Scientist: The target is a DUF4406 domain-containing protein from Flavobacterium, possibly just one domain of it: MNQTIYIAGKVTGELPEPTTDKFKKKQIELEGKGFDVVNPIEVVNNVNENWHTAMEMCLQALESCDAIFMVPCYVDSKGAKVELKRAKEMGIQIYYNLKEII

The starting binder is a nanobody: EVQLVESGGGVVQPGRSLRLSCAASGFTFSNHTMHWVRQAPGKGLEWIGNIWPDSEAYYNPSLKSLVTISRDDSTNTLYLQMNSLRAEDTAIYYCARPAPEPPNFLGIPDFYWGKGTLVTVSS

Predicted starting complex, target first:
């Protein structure tokens, strides 16, 4: 049974289509490493969703993950920083680059 | 204050290449996604592509084979390389940075815009 990894990065404040492509590309890379992937854009499935509602949905999805992958753009993302804090509280594995994954 | 200043535009012949630069200041350049957008005479804005803090670039599919976006975080400079230029590539070229987060999850953001640099492709 594969481990499940959540992708965290900057979503809010970016153009929808290139951001969706970026997260999909990361998802494919992580699937190639053997993970089942939770992609927040697919979790919310509504680009116009209220930010707080979207955050609640994403945090709920994160609660069932074994790991989190921090895409470098997270440094300028309020949502990704909240997810990182939650991941630390959960004690799950935190990755900052693909090289950290065995 | 966010400032974006494009340069490198001018008149070029069809088939030639041109590299545009965008000098950025007033923010931590290395932390931000940067965009190139163009506007041909009498047309709307056309998104060319972006480049993320990890230097991964994403492109408008119709332009993908013609352009390359790069960044140099040590000089706070964004680049657009354009090859095999055609008359329809005549436009004002802008660099842009997303403005502060909108209230929606992935709604279309506002941008800080540069002044633009004119590229005219003419024989």
């Amino acid at each position: 049974m594969n481990q499940t990894i959540y992708i965290a990065g900057k979503v809010t404040g970016e153009l929808p289509e290139p951001t969706t492509d970026k997260f999909k590309k990361k998802q494919i890379e992580l699937e190639g490493k053997g993970f089942d992937v939770v992609n927040p854009i697919e979790v919310v499935n509504n680009v116009n969703e209220n930010w707080h509602t979207a955050m609640e949905m994403c945090l709920q999805a994160l609660e069932s993950c074994d790991a989190i992958f921090m895409v470098p753009c997270y440094v300028d993302s309020k949502g990704a920083k909240v997810e990182l804090k939650r991941a630390k509280e959960m004690g799950i594995q935190i990755y900052y680059n693909l090289k950290e994954i065995i | 204050e966010v400032q974006l200043v494009e340069s490198g535009g001018g008149v070029v012949q069809p088939g030639r290449s041109l590299r545009l630069s965008c000098a950025a200041s007033g923010f931590t350049f290395s932390n931000h996604t940067m965009h190139w957008v163009r506007q041909a005479p009498g047309k709307g804005l056309e998104w060319i592509g972006n480049i993320w803090p990890d230097s991964e670039a994403y492109y408008n599919p119709s332009l993908k084979s013609l352009v390359t976006i790069s960044r140099d975080d040590s000089t706070n400079t964004l680049y657009l390389q354009m090859n095999s230029l055609r008359a329809e590539d005549t436009a004002i070229y802008y660099c842009a940075r997303p403005a502060p987060e909108p209230p929606n999850f992935l709604g279309i953001p506002d941008f800080y815009w540069g002044k633009g640099t004119l590229v005219t492709v003419s024989s």

Where does it sit?

Colleague: The structures and binding outcomes here are all computer predictions, not measurements. Numbering runs sequentially along each chain, without an antibody scheme.

The binder's CDR3 lies along the target loop from K10 to L15, with E101 pairing with target K10. Binder F105 and L106 reach a hydrophobic patch around target V11, I41, V44 and V47. In CDR2, W52 and Y58 lean against target K22, while D54 and E56 form salt bridges with target K22 and K25 respectively. CDR1 touches target E14, V75 and D76.

Scientist: With that as the baseline, what does P98T together with L106H, or P98->T + L106->H, do in the binder?

Colleague: Computed binding goes down. P98 only grazes the target, whereas L106 nestles among target V11, P16, T19, I41 and V47. Polar histidine may suit that patch less well, but this design has no reliable pose to separate the two effects.

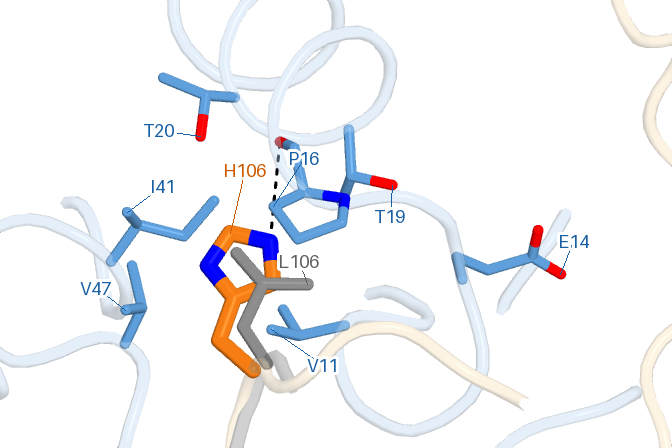
L106->H, with the old side chain gray, the new one orange and target residues, including V11, I41 and V47, blue. Each close-up shows one of several predicted models, with close polar atoms joined by dashes; the text goes by what most predictions agree on, which may be fewer bonds.

Scientist: What about T33->K + Y58->D?

Colleague: It sends computed binding far down. T33 hydrogen-bonds to target E14, and Y58 rests on target D21 and K22. The new contacts are uncertain, though aspartate beside D21 could bring charge repulsion.

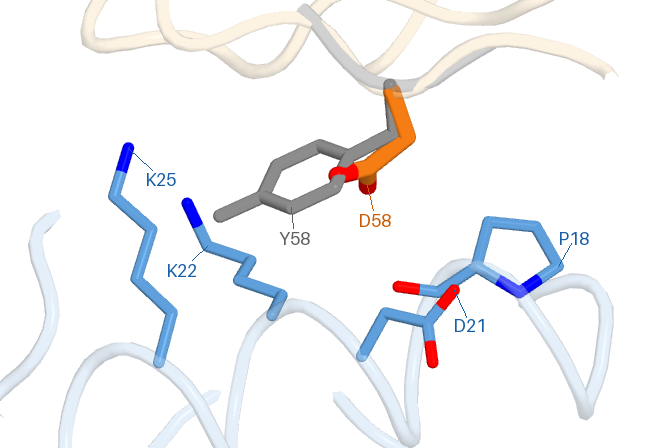
Y58->D, overlaid on the baseline pose near target D21 and K22.

Scientist: And Y58->F + L106->W?

Colleague: Computed binding goes up, making this the baseline. Both new side chains keep their predecessors' packing partners. Position 106 loses its backbone hydrogen bond to target V47, while binder E56 gains a salt bridge to target K22. Tryptophan may cover the patch more fully, but neither substitution can take sole credit.

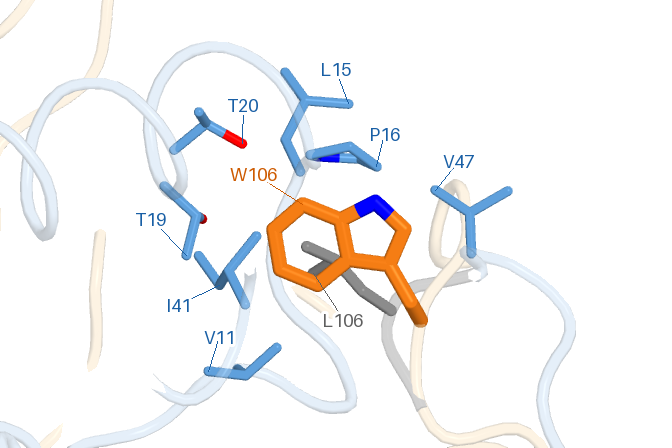
L106->W among target V11, P16, I41 and V47.

Scientist: How does N104->D + W106->R fare?

Colleague: Computed binding goes up sharply, and both substitutions join F58 in the baseline. Like tryptophan, R106 lies against target P16, I41 and V47, but it adds hydrogen bonds to target T20 and the P16 backbone. Its long stem and polar tip plausibly suit a hydrophobic patch with a polar rim. Binder P103 also gains a backbone hydrogen bond to target W51. Position 104 stays marginal in its contacts, yet may contribute.

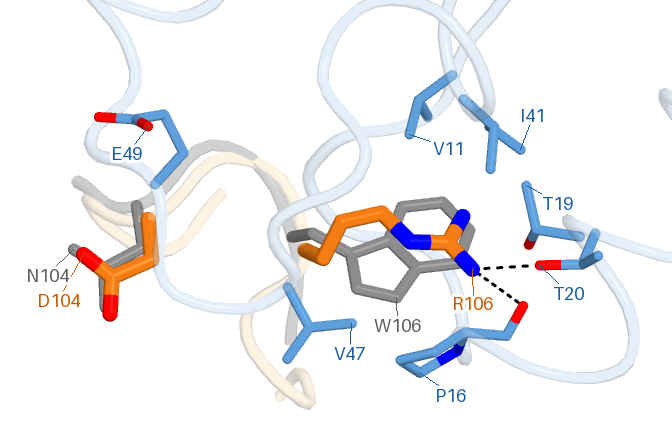
W106->R and N104->D with target P16, T20, V47 and E49.

Scientist: What happens with F58->V + R106->H?

Colleague: Computed binding goes down a long way. Small valine gives up the ring's packing on target D21 and K22, and both binder salt bridges to K22 vanish. H106 stays on the patch and bonds to the target's E14 and V47 backbones, but lacks arginine's bonds to P16 and T20.

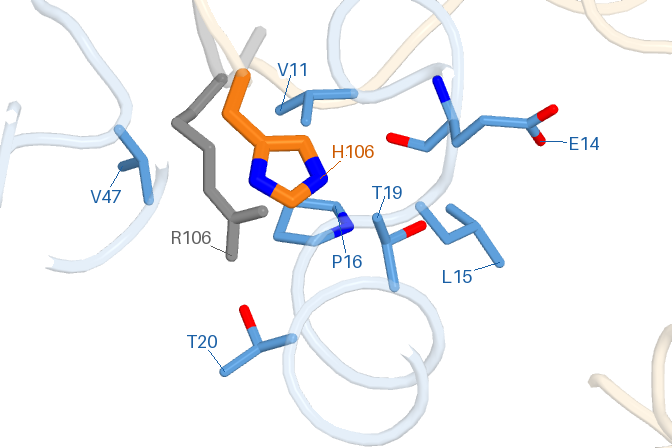
R106->H near target E14, P16, T20 and V47.

Scientist: And N50->S + D54->W?

Colleague: That takes computed binding far down, with no dependable pose. N50 hardly meets the target, while D54 pairs with target K22 and touches P72. Bulky, neutral tryptophan cannot keep that salt bridge, which may explain part of the loss.

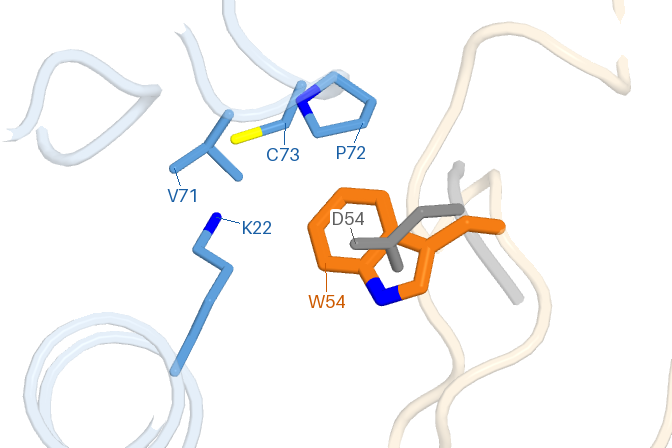
D54->W beside target K22 and P72.

Scientist: What does F58->Y + F105->W give?

Colleague: Computed binding goes down steeply. Y58 packs as F58 does. W105 reaches additional target residues, including P40 and C58, but binder P103 loses its bond to target W51. The larger ring may displace the loop, so more contact need not mean a better fit.

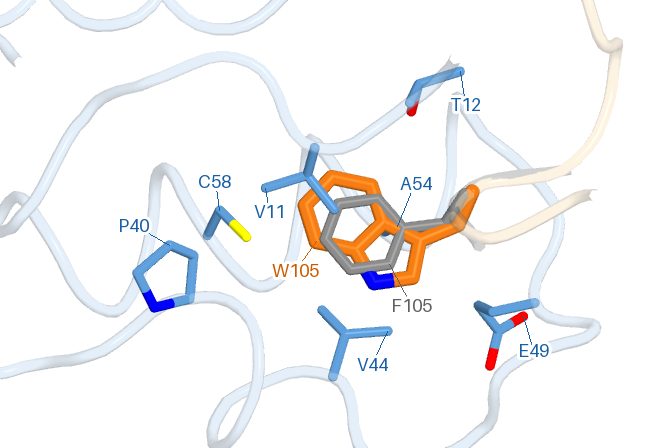
F105->W among target V11, P40, V44, A54 and C58.

Scientist: How about F105->L + R106->G?

Colleague: Down goes computed binding, by a large margin. L105 merely brushes target T12, abandoning phenylalanine's place against V11, V44 and A54, and G106 keeps none of arginine's contacts. The loop tip appears to lose its anchor.

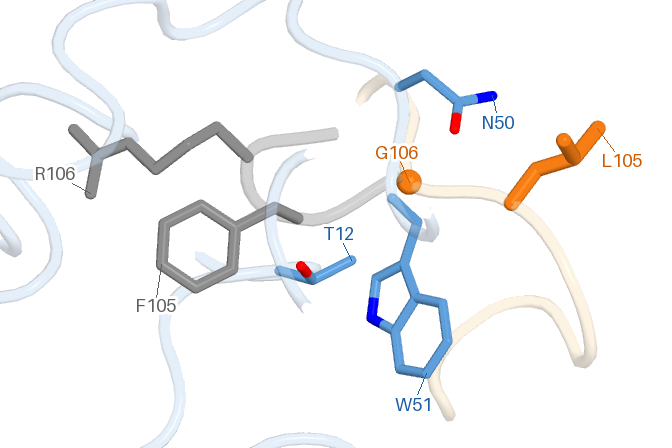
F105->L and R106->G near target T12, N50 and W51, with the old binder overlaid on the new pose.

Scientist: And E101->D + R106->Y?

Colleague: Computed binding goes far down. The shorter D101 still pairs with target K10. Y106 shifts toward target V44 and N46, losing the bonds to P16 and T20, and binder P103 lets go of target W51. That points toward tyrosine without clearing D101.

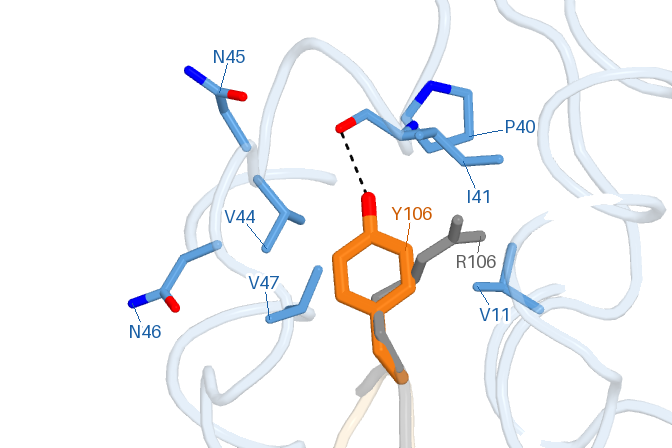
R106->Y with target I41, V44, N46 and V47.

Scientist: What if the pair is S55->G + R106->Y?

Colleague: Again computed binding goes down heavily. Position 55 has no lasting target contact either way. Y106 bonds to the target's I41 and V44 backbones, apparently a poor exchange for arginine's bonds, though glycine could also loosen CDR2.

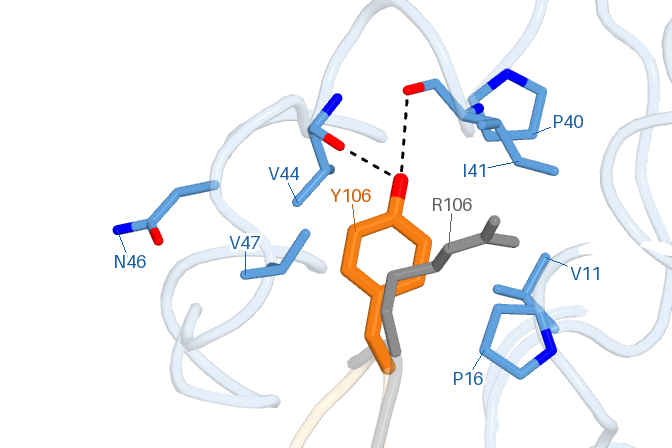
R106->Y near target P16, I41 and V44.

Scientist: What comes of F58->W + D104->N?

Colleague: A large move down in computed binding. W58 keeps target D21 and K22 and adds K25, which binder E56 stops packing against. N104 skims the same residues as D104. These contacts don't readily explain so large a loss; the bigger ring or the missing charge could matter.

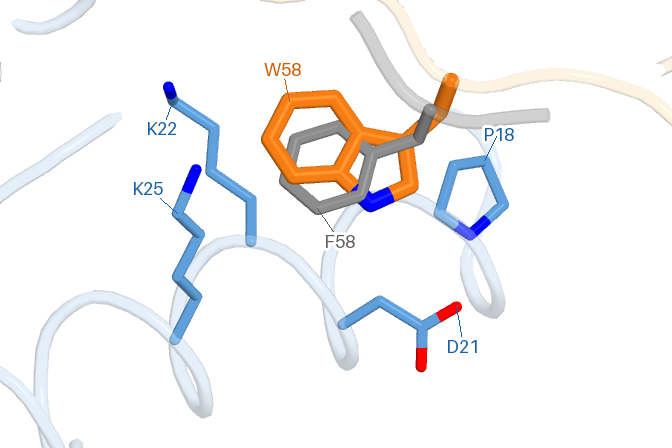
F58->W beside target D21, K22 and K25.

Scientist: And D54->Q + D104->H?

Colleague: Computed binding goes down greatly, and the pose is uncertain. Two negative charges disappear: one paired with target K22, the other at the interface's edge near target N48 to W51. The salt bridge is the more obvious cost.

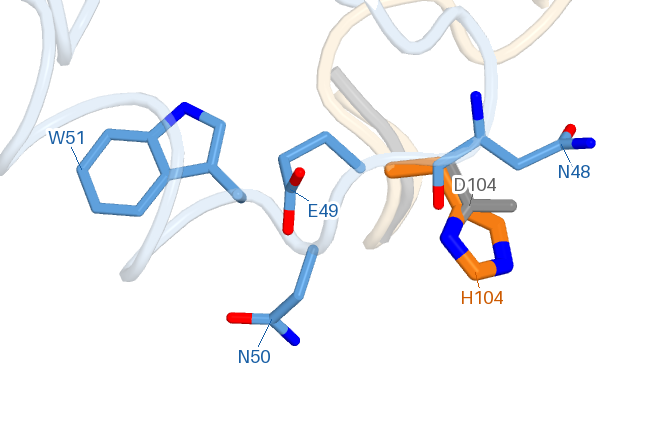
D104->H near target N48, E49, N50 and W51.

Scientist: How does E101->L + D104->N do?

Colleague: It brings computed binding far down. There is no trustworthy pose, but leucine cannot replace glutamate's salt bridge to target K10. Reverting the peripheral D104 may add to the loss.

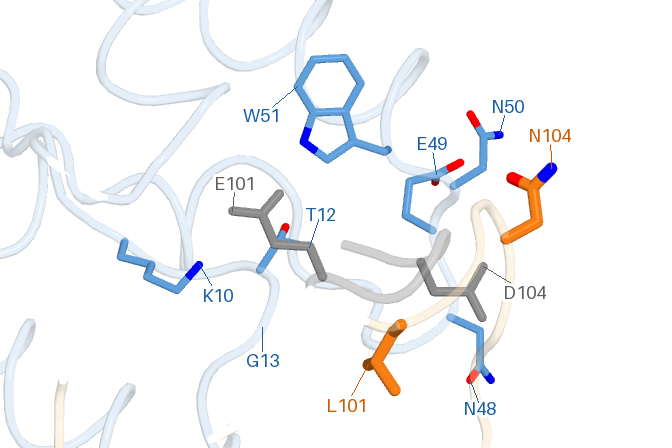
E101->L and D104->N, overlaid on the baseline pose near target K10, T12 and N48.

Scientist: What about F58->Q + E101->T?

Colleague: Computed binding is far down here too. The design removes both the ring against target D21 and K22 and the charge facing target K10. Either could matter, and the new side chains cannot be placed reliably.

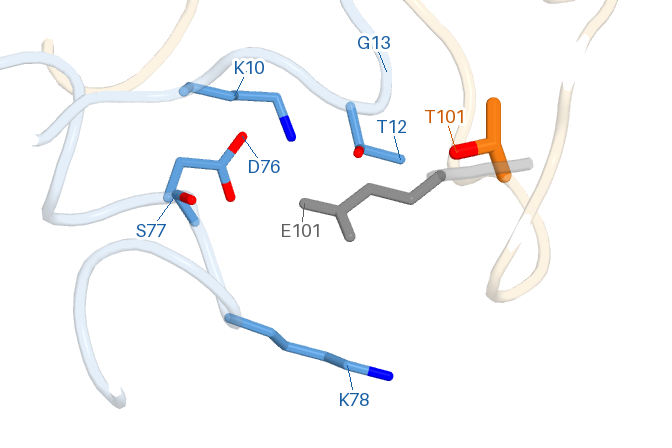
E101->T, overlaid on the baseline pose near target K10 and T12.

Scientist: And W52->F + R106->Q?

Colleague: Computed binding goes down sharply. F52 keeps target K22 and picks up P18, but loses tryptophan's reach to E14, T19 and C73. Q106 retains the patch and the bond to target T20, though not the one to P16. Both replacements may be too small for their sites.

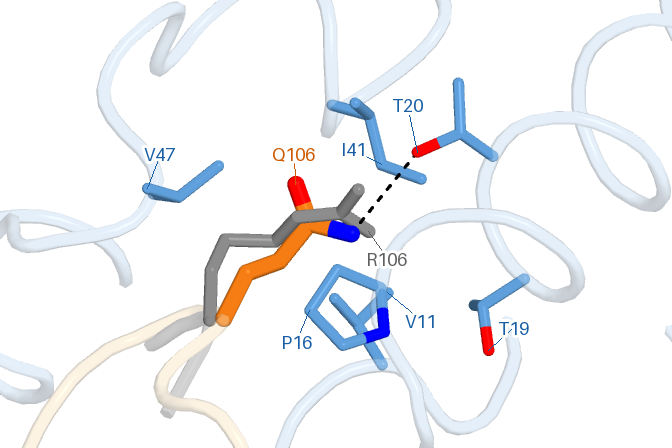
R106->Q among target P16, T20, I41 and V47.

Scientist: What does H32->N + R106->Y do?

Colleague: It pushes computed binding far down. N32 loses histidine's hydrogen bond to target D76, and Y106 again misses target P16 and T20. Every Y106 design also loses the bond from binder P103 to target W51, suggesting that tyrosine shifts the loop.

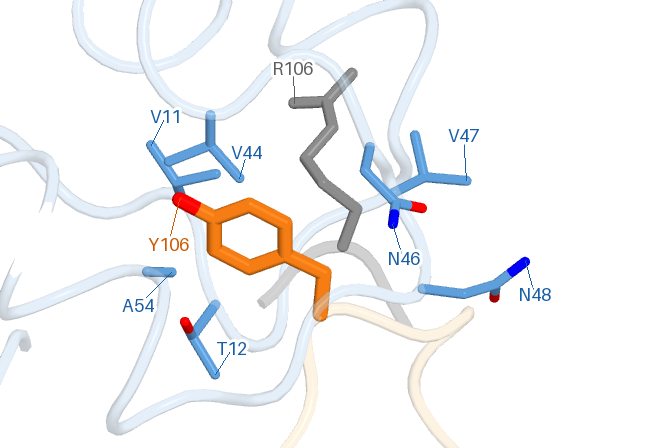
R106->Y beside target V11, V44, N46 and V47.

Scientist: And P102->N + P103->S?

Colleague: Computed binding holds about level, so the baseline stays. N102 touches target T12 more lightly than proline does, and S103 keeps the bond to target W51. That bond uses backbone atoms, which may explain the tolerance.

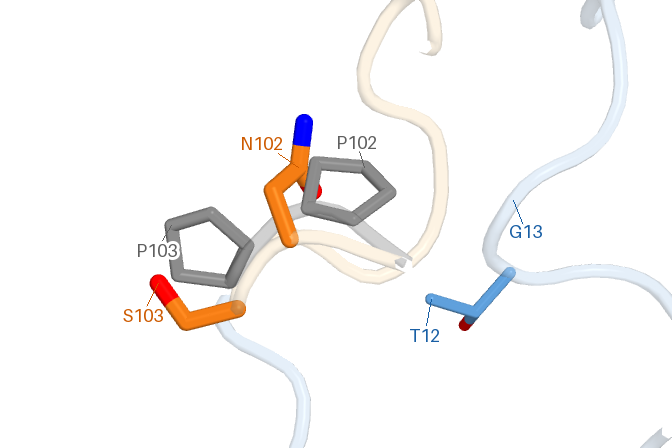
P102->N and P103->S near target T12 and G13.

Scientist: Which design is best overall?

Colleague: The one carrying Y58->F + N104->D + L106->R relative to the start, with computed binding far up and a confidently predicted interface: EVQLVESGGGVVQPGRSLRLSCAASGFTFSNHTMHWVRQAPGKGLEWIGNIWPDSEAFYNPSLKSLVTISRDDSTNTLYLQMNSLRAEDTAIYYCARPAPEPPDFRGIPDFYWGKGTLVTVSS

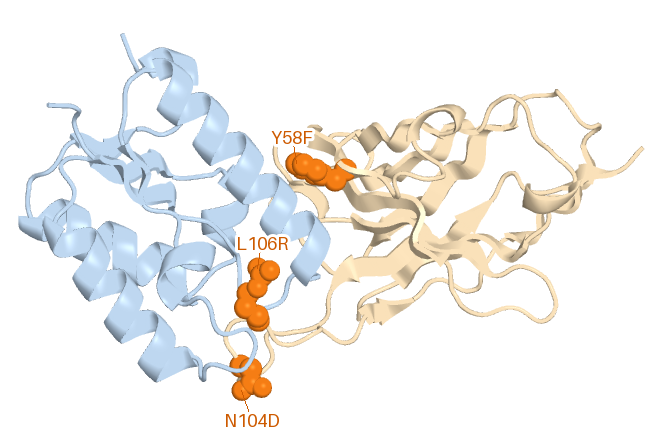
The final complex, with the target pale blue, the binder pale orange and the changed side chains F58, D104 and R106 as orange spheres.

Scientist: So what does this target want from a binder?

Colleague: Since the substitutions come in pairs, individual preferences are inferences. The predictions favor phenylalanine at binder position 105, against target V11, V44 and A54, and arginine at 106, combining hydrophobic packing with hydrogen bonds to target P16 and T20. They favor acidic side chains at binder 54, 56 and 101, facing target K22, K25 and K10. They also support keeping binder W52 and F58 against target K22, binder H32 and T33 bonded to target D76 and E14, and binder D104 despite its faint contact.

Binder positions 102 and 103 accept asparagine and serine. The changes to avoid are removing the binder's acids, resizing the rings at 52, 58 or 105, and trading R106 for a side chain that cannot make both of its hydrogen bonds.